Substitutions in a nanobody against an archaeal Roadblock/LAMTOR2 protein

The target was a Roadblock/LAMTOR2 domain-containing protein from Archaea.

Target sequence: MTTKAELYLKALSDLEKSTGDVISTAIITHDGLIMASTKSDIMHRETFAAYGAATFKRADETIEELTGDNIDTLLYESKTKRVVTVRAGEYALLIVLTGKNVNIGMVLMNAQNTALKIKEL

Starting nanobody, numbered sequentially along the chain: QVQLVETGGGLVQPGGSLKLSCAASGSTISNYVVGWYRQAPGKQRELVATMFTDGRTYSEDSVKGRFTISRDNAKNTVYLQMNSLKPEDTAVYYCNALSLDSKPKSYWGQGTQVTVSS

Modelled complex:
């Protein structure tokens, strides 16, 4: 029997294979609990998920207060790293951490397509 | 800061029911995001159910309609009602409390074994 957790993990694995330079991916609840993750290091997974959800929530609140809109995609970068977070349905966010050796357009397109797949699961 | 103790696991026949309890001490459980996870032998730990801060609940599809998360603030306890149990529900069940203050931190209980066999 294929669980939803297994389907989520496959979607993340496919994203990693198609994108390149992916350091970590996770599907998380909007409150920061992990639904699926490709990383086995639980301490880094929990921190990544919790901060990722909090960051997305703050950005969403900021845009809503200023414009009345809600975000679908959040992107932020350091000198060496990139994080893309995409709304993946009512309960979930997709969060992707990459280096900068991959085209930003490819990361965005692949993450958004994967979030659509997660939304329909 | 918060200590979590799961109870209520055990051996049950397919189709049976169990109610798991996650008793919290040292802090008020309603200040945390709480989820139930399970881990079968050789499998990754997976989220089974959670209660969002806005009152909505989430349950993983394989348990949807069968498992219900709830909270009793007076007893500082979170529950997982498990109905129509199947052999594939066999796992150690863990309660997790996530603090969302300035530095997020996750707290885990020791786990309680649920075994569903005929």
């Amino acid at each position: 029997m294929t669980t939803k957790a297994e389907l989520y993990l496959k979607a993340l694995s496919d994203l990693e294979k198609s994108t390149g330079d992916v350091i970590s991916t996770a599907i998380i609840t909007h409150d920061g609990l992990i639904m699926a993750s490709t990383k086995s290091d639980i301490m880094h997974r929990e921190t990544f998920a919790a901060y990722g959800a909090a960051t997305f929530k703050r950005a969403d609140e900021t845009i809503e207060e200023l414009t009345g809109d809600n975000i679908d995609t959040l992107l932020y970068e350091s000198k060496t790293k990139r994080v893309v977070t995409v709304r993946a349905g009512e309960y979930a966010l997709l969060i992707v951490l990459t280096g900068k050796n991959v085209n930003i357009g490819m990361v965005l397109m692949n993450a958004q397509n994967t979030a659509l797949k997660i939304k329909e699961l | 800061q918060v200590q979590l103790v799961e109870t209520g696991g055990g051996l049950v026949q397919p189709g049976g029911s169990l109610k798991l309890s996650c008793a919290a001490s040292g802090s008020t459980i309603s200040n945390y995001v709480v989820g139930w996870y399970r881990q079968a032998p050789g499998k990754q730990r997976e989220l089974v159910a959670t209660m969002f801060t806005d009152g909505r609940t989430y349950s993983e599809d394989s348990v949807k309609g069968r498992f219900t998360i709830s909270r009793d603030n007076a007893k500082n306890t979170v529950y997982l009602q498990m109905n129509s149990l199947k052999p594939e529900d066999t796992a150690v069940y863990y309660c997790n409390a996530l603090s969302l203050d300035s530095k997020p931190k996750s707290y885990w209980g020791q786990g309680t074994q649920v075994t569903v066999s005929s």

Nothing was tested at the bench; all structures and effects on binding are a model's predictions.

The first trial made the substitution K103→A in the binder's CDR3, and it came out far behind the starting design in the prediction. K103 had only grazed target Y51, yet with alanine the model could not place the nanobody reliably. So light a contact does not explain so large a loss. The starting design remained the incumbent.

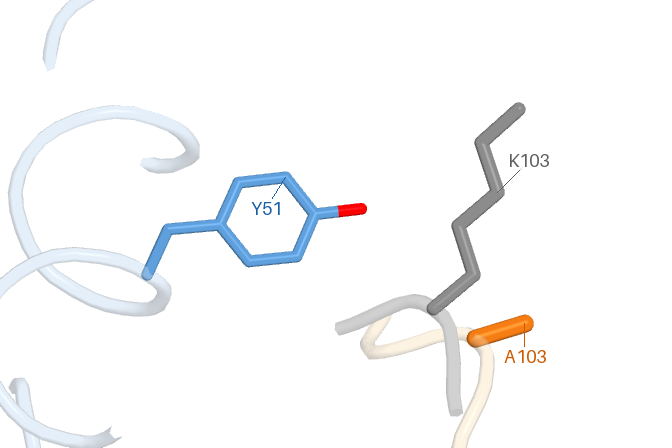
K103→A near target Y51, overlaid on the earlier pose, with the old side chain gray, the new one orange and the target's residues blue. Dashes in these pictures mark polar contacts in a single prediction; the discussion ignores those that don't recur across predictions.

The second trial, T57→Q in CDR2, was much more likely to bind, by the model. Threonine had brushed target Y91, and glutamine did no more, so the contacts leave the gain unexplained. Glutamine is longer and lacks threonine's branch next to the backbone, which may have let CDR2 settle differently. This variant became the incumbent, and Q57 was carried forward.

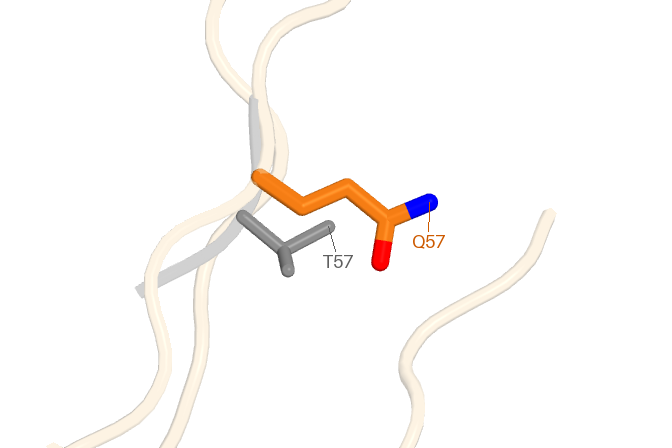
T57→Q, with no target residue near enough to be drawn.

In the third trial, F52→I in CDR2 fell far behind the incumbent in the prediction. The phenylalanine ring had rested against target T29, H30, D31 and Y91, whereas isoleucine only skimmed T29, D31 and Y91. Elsewhere, binder L47 gained packing on target L33, and binder R56 formed a salt bridge with target E90 and leaned on Y91. These additions did not compensate, which suggests that isoleucine's shape fitted the site poorly.

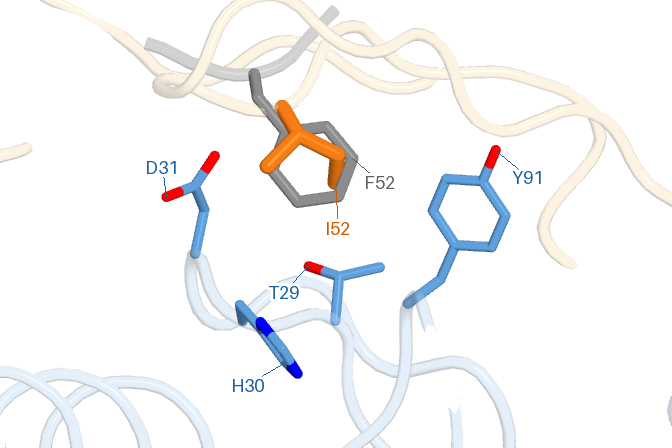
F52→I among target T29, H30, D31 and Y91.

The fourth trial combined V33→H/Y58→V, in CDR1 and CDR2, and the model judged the pair far less likely to bind. Binder V33 had lain against target D31 and L33, and binder Y58 against target M35 and Y91. No dependable pose remained. Histidine might have crowded the first site and valine left the second underfilled, but their effects could not be separated.

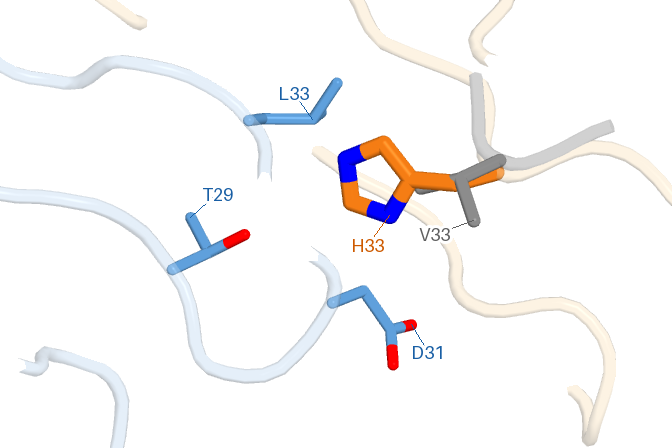
V33→H overlaid on the earlier pose, with target T29, D31 and L33.

Y32→D/K103→A, the fifth trial, paired substitutions in CDR1 and CDR3 and came out well behind in the prediction. Binder position 32 made no lasting contact as either tyrosine or aspartate. The nanobody adopted a different pose, in which A103 lay against target Y91, whereas K103 had brushed target Y51. The new contact thus belonged to another arrangement altogether. Since K103→A had already fared badly alone, the aspartate could not be assigned the blame.

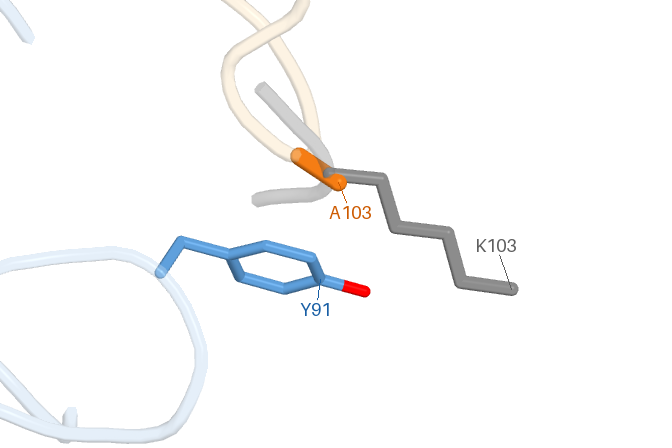
K103→A beside target Y91, with the old binder overlaid on the new pose.

The sixth trial added a hydroxyl to the CDR2 ring with F52→Y, leaving the nanobody less likely to bind, by the model. Tyrosine kept the packing on target H30 and D31 and formed a hydrogen bond to the backbone of target Y91, but it no longer packed against T29 or Y91. A hydroxyl needs both room and a partner, and accommodating it may have cost more than the bond returned.

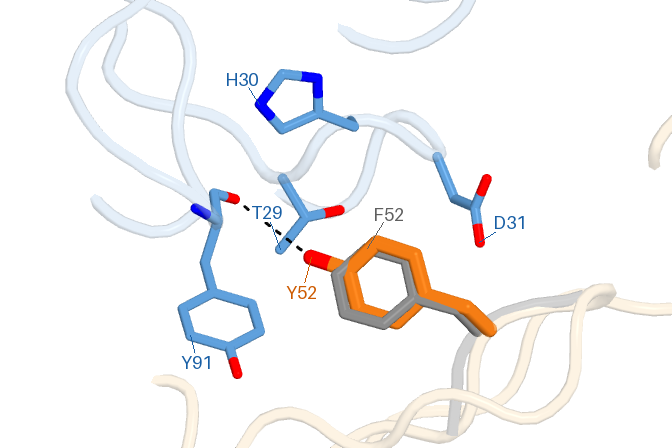
F52→Y with target T29, H30, D31 and Y91.

With S106→K in CDR3, the seventh trial dropped far behind the incumbent in the prediction. Serine had sat against target E46, on a helix, and with lysine the model found no convincing pose. A nearby glutamate might seem to invite a positive charge, but a salt bridge also requires suitable geometry. The neighboring target R45, or the cost of shielding lysine's charge from water, may have worked against it.

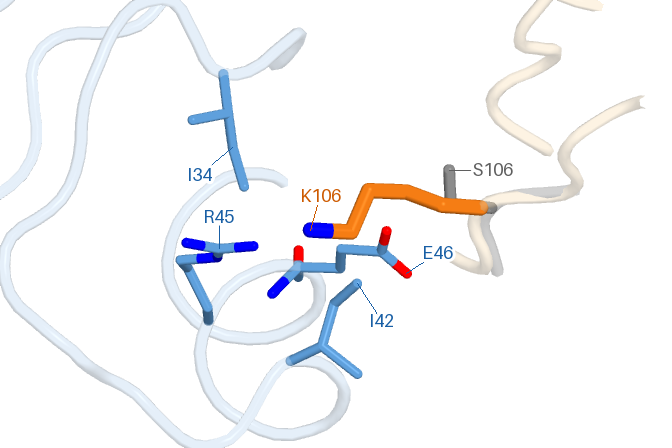
S106→K overlaid on the earlier pose, with target I34, I42, R45 and E46.

The eighth trial, S102→V in CDR3, finished about level with the incumbent in the prediction. Serine had been in marginal contact with target Y51, and the variant formed a hydrogen bond to that residue through the backbone of V102. Such a bond makes no direct use of valine's nonpolar side chain, and it brought no evident advantage. S102 was retained.

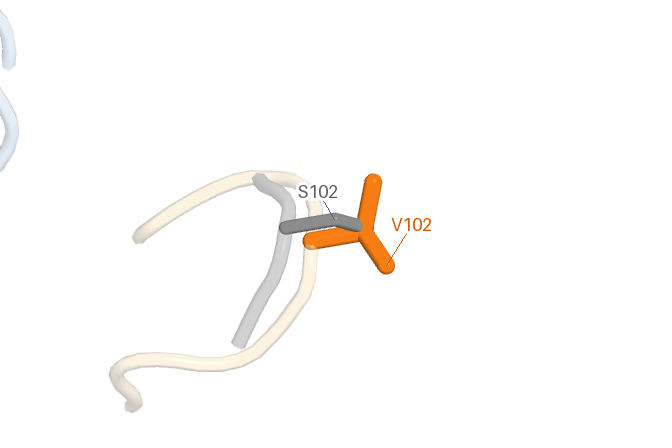
S102→V, with no target residue within drawing range.

Y58→E in CDR2 was the ninth trial, and by the model it made binding far less likely. The tyrosine had packed against target M35 and Y91, and its replacement left no trustworthy pose. Methionine and tyrosine offer largely nonpolar surfaces that suit an aromatic ring, while glutamate is smaller and prefers to remain hydrated. This single substitution gave direct reason to think that Y58 helped anchor the interface.

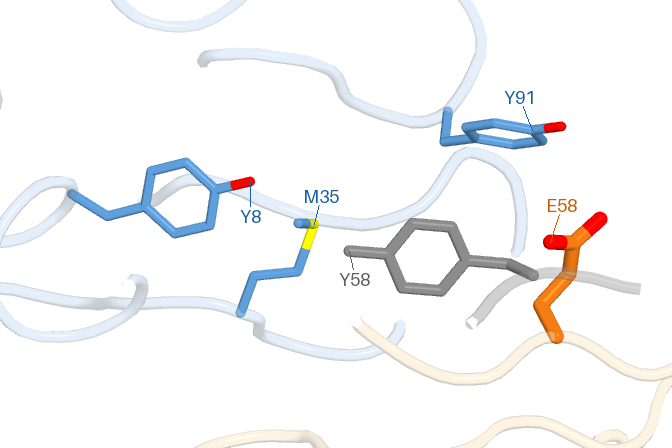
Y58→E near target Y8, M35 and Y91.

The tenth trial introduced G35→Y in CDR1, which came out far behind in the prediction. Binder G35 had just reached target L33, and the tyrosine variant could not be docked with confidence. A glycine with little contact can still matter by leaving room. A large ring here probably intruded on the space occupied by the target loop that carries L33.

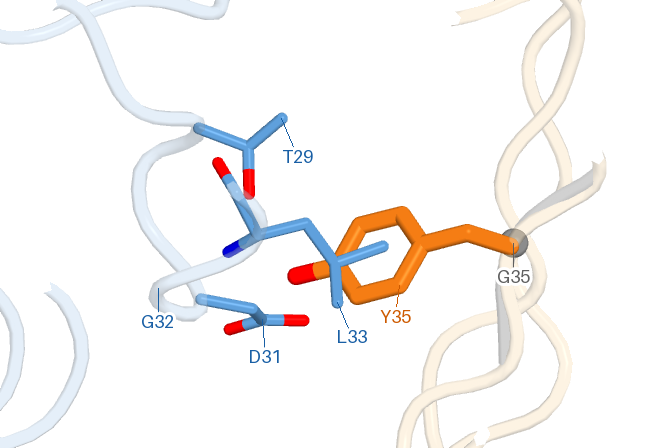
G35→Y overlaid on the earlier pose, with target T29, D31, G32 and L33.

In the eleventh trial, V33→I/P104→I altered CDR1 and CDR3, and the resulting nanobody was much less likely to bind, by the model. Binder V33 had fitted against target D31 and L33, and binder P104 against target A50 and Y51. Afterward the pose was uncertain. Both replacements were nonpolar, but one added bulk at a close contact and the other removed proline's restraint on the backbone. Either could have been responsible.

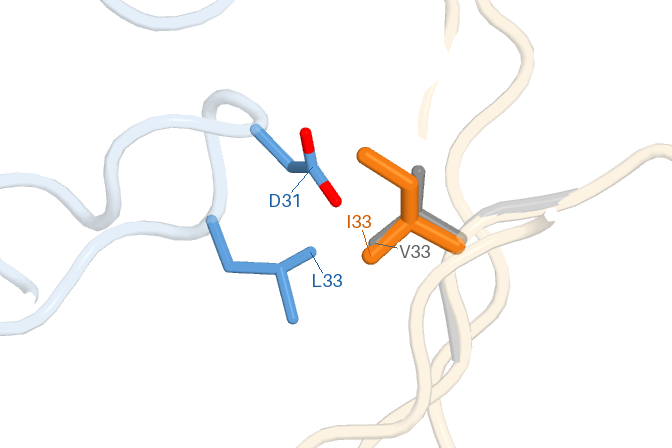
V33→I overlaid on the earlier pose, beside target D31 and L33.

The twelfth trial, F52→L/S106→Y in CDR2 and CDR3, came out ahead in the prediction. Leucine kept only the packing on target Y91 from phenylalanine's broader footprint. Where serine had met just target E46, Y106 packed against target L33, I34 and E46 and formed hydrogen bonds to the backbone of G32 and I34. Tyrosine suits such a site because its ring can cover nonpolar surface while its hydroxyl pairs with exposed backbone.

The rest of the interface shifted too. Binder L47, T53 and R56 gained packing on target L33, D31 and Y91, respectively. In the framework, binder K43 lost its salt bridge with target E6, while binder Q44 and E60 came away from target L9 and K4. Y106 is a plausible source of the gain, but neither substitution was tried alone. Both were carried forward in the new incumbent.

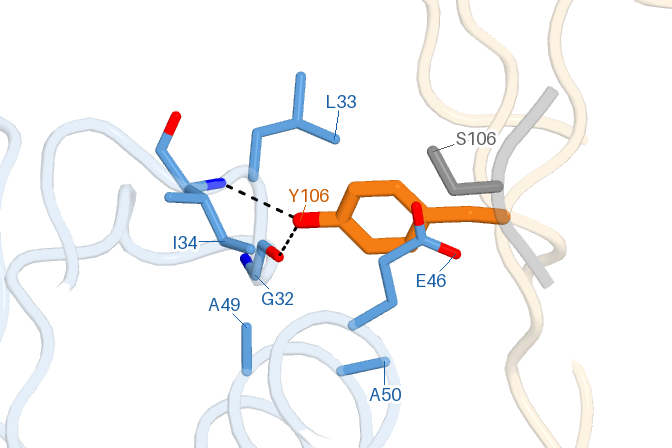
S106→Y with target G32, L33, I34, E46, A49 and A50.

The thirteenth trial exchanged one isomer for another, L98→I in CDR3, and fell behind the incumbent in the prediction. Both side chains packed on target G32 and L33. Around them, however, binder Y37 gained packing on target L33 while binder Y106 lost it. Moving the branch closer to the backbone may have disturbed the way neighboring side chains shared that leucine.

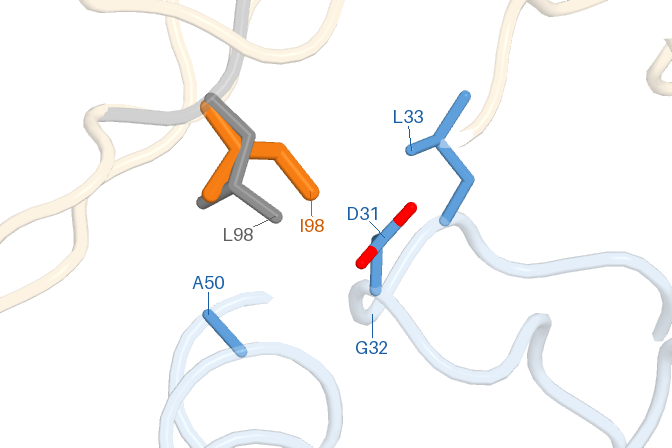
L98→I near target D31, G32, L33 and A50.

L52→V/Y58→R, both in CDR2, formed the fourteenth trial and were together less likely to bind, by the model. Valine gave up leucine's packing on target Y91 and only grazed target D31. Arginine still lay against Y91 but lacked tyrosine's contact with target M35. Binder T53 also lost its hydrogen bonds and packing with D31. The return of binder K43 to target E6 and binder Q44 to target L9 did not offset this, suggesting that the CDR2 contacts mattered more, though neither substitution could be singled out.

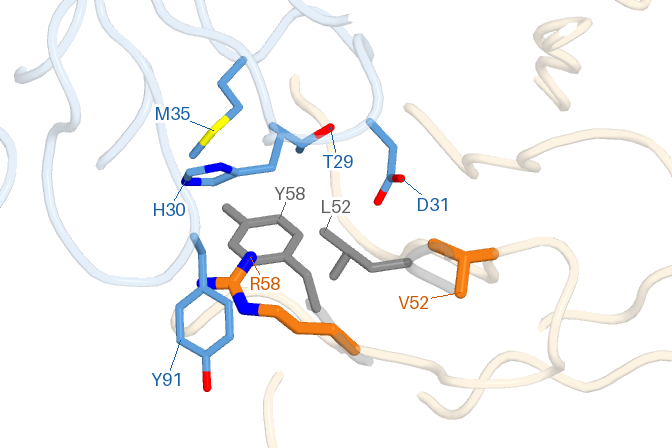
L52→V/Y58→R with target T29, H30, D31, M35 and Y91.

In the fifteenth trial, K103→Q in CDR3 left the nanobody about as likely to bind as before, by the model. Glutamine brushed target Y51 just as lysine had. The positive charge therefore seemed dispensable, and the earlier losses with alanine may have reflected a need for a longer or more polar side chain, although those trials used different backgrounds. The incumbent kept K103.

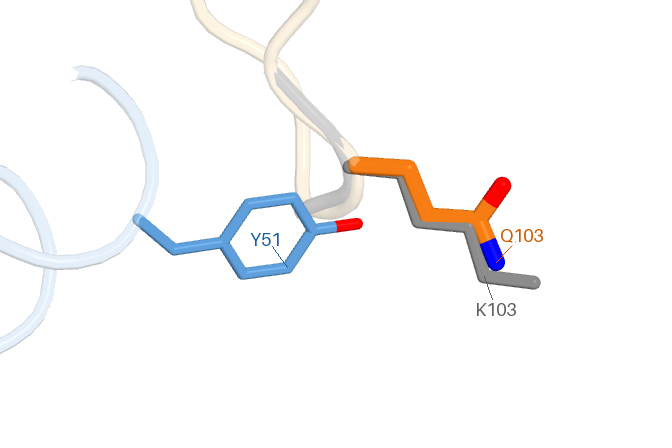
K103→Q beside target Y51.

The sixteenth trial, Y58→G/L98→H in CDR2 and CDR3, came out far behind in the prediction. Binder Y58 had covered target M35 and Y91, and binder L98 had rested on target G32 and L33. The model no longer settled on a credible pose. Glycine removed the ring from one site and histidine brought polar atoms to the other, so either or both could have undermined the packing.

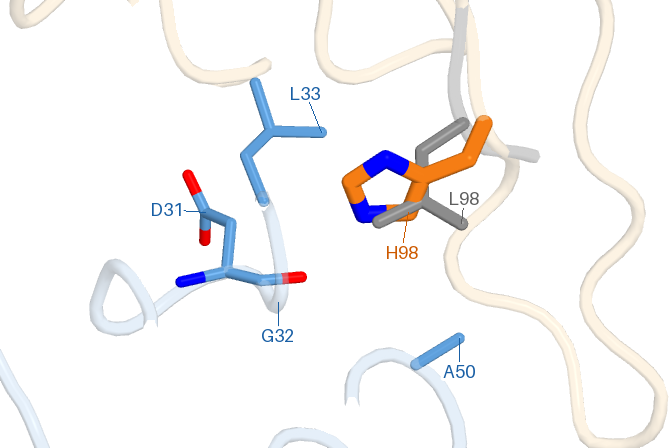
L98→H overlaid on the earlier pose, with target D31, G32, L33 and A50.

The best design overall was the incumbent from the twelfth trial, carrying F52→L/T57→Q/S106→Y. It came out far ahead of the starting nanobody in the prediction, with a confidently modelled interface.

Final sequence: QVQLVETGGGLVQPGGSLKLSCAASGSTISNYVVGWYRQAPGKQRELVATMLTDGRQYSEDSVKGRFTISRDNAKNTVYLQMNSLKPEDTAVYYCNALSLDSKPKYYWGQGTQVTVSS

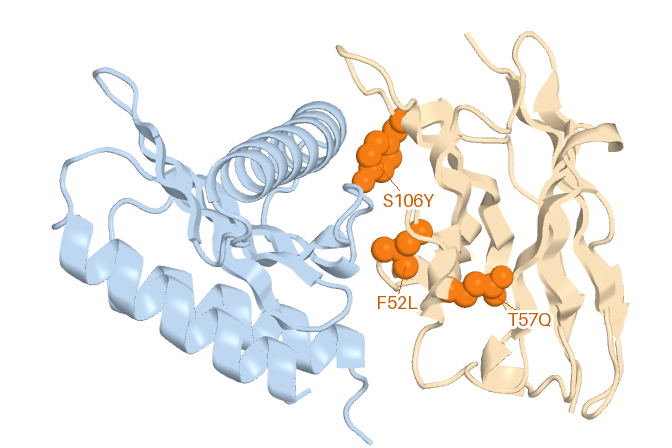
The whole final complex, with the target pale blue, the binder pale orange and the side chains that differ from the start shown as orange spheres.

Against this target, the predictions favored a close fit around the loop from H30 to I34. Binder V33, L47, T50, L98 and Y106 surrounded target L33, with glycine at binder position 35 apparently leaving room. Polar groups complemented that packing: binder Y37 and Y106 hydrogen-bonded to the loop's backbone, T53 to target D31 and R56 to target H30.

At target M35 and Y91, the predictions favored the aromatic ring of binder Y58. Glutamine was preferred to threonine at position 57, and in the final design its backbone bonded to Y91. Position 52 did best with phenylalanine or, in company with Y106, leucine. On the target's helices, binder P104 lay against A50 and Y51, W108 hydrogen-bonded to E46, and D61 formed a salt bridge with K4, although none of these binder residues was varied alone.

The predictions argued against bulk at binder position 35, glutamate at 58, lysine at 106, alanine at 103, tyrosine at 52 and isoleucine at 52 or 98. Enlarging V33 and replacing P104 also fared poorly, but only in paired substitutions. An extra hydrogen bond or salt bridge was no guarantee of better predicted binding, particularly when packing around target L33 or Y91 was lost along the way.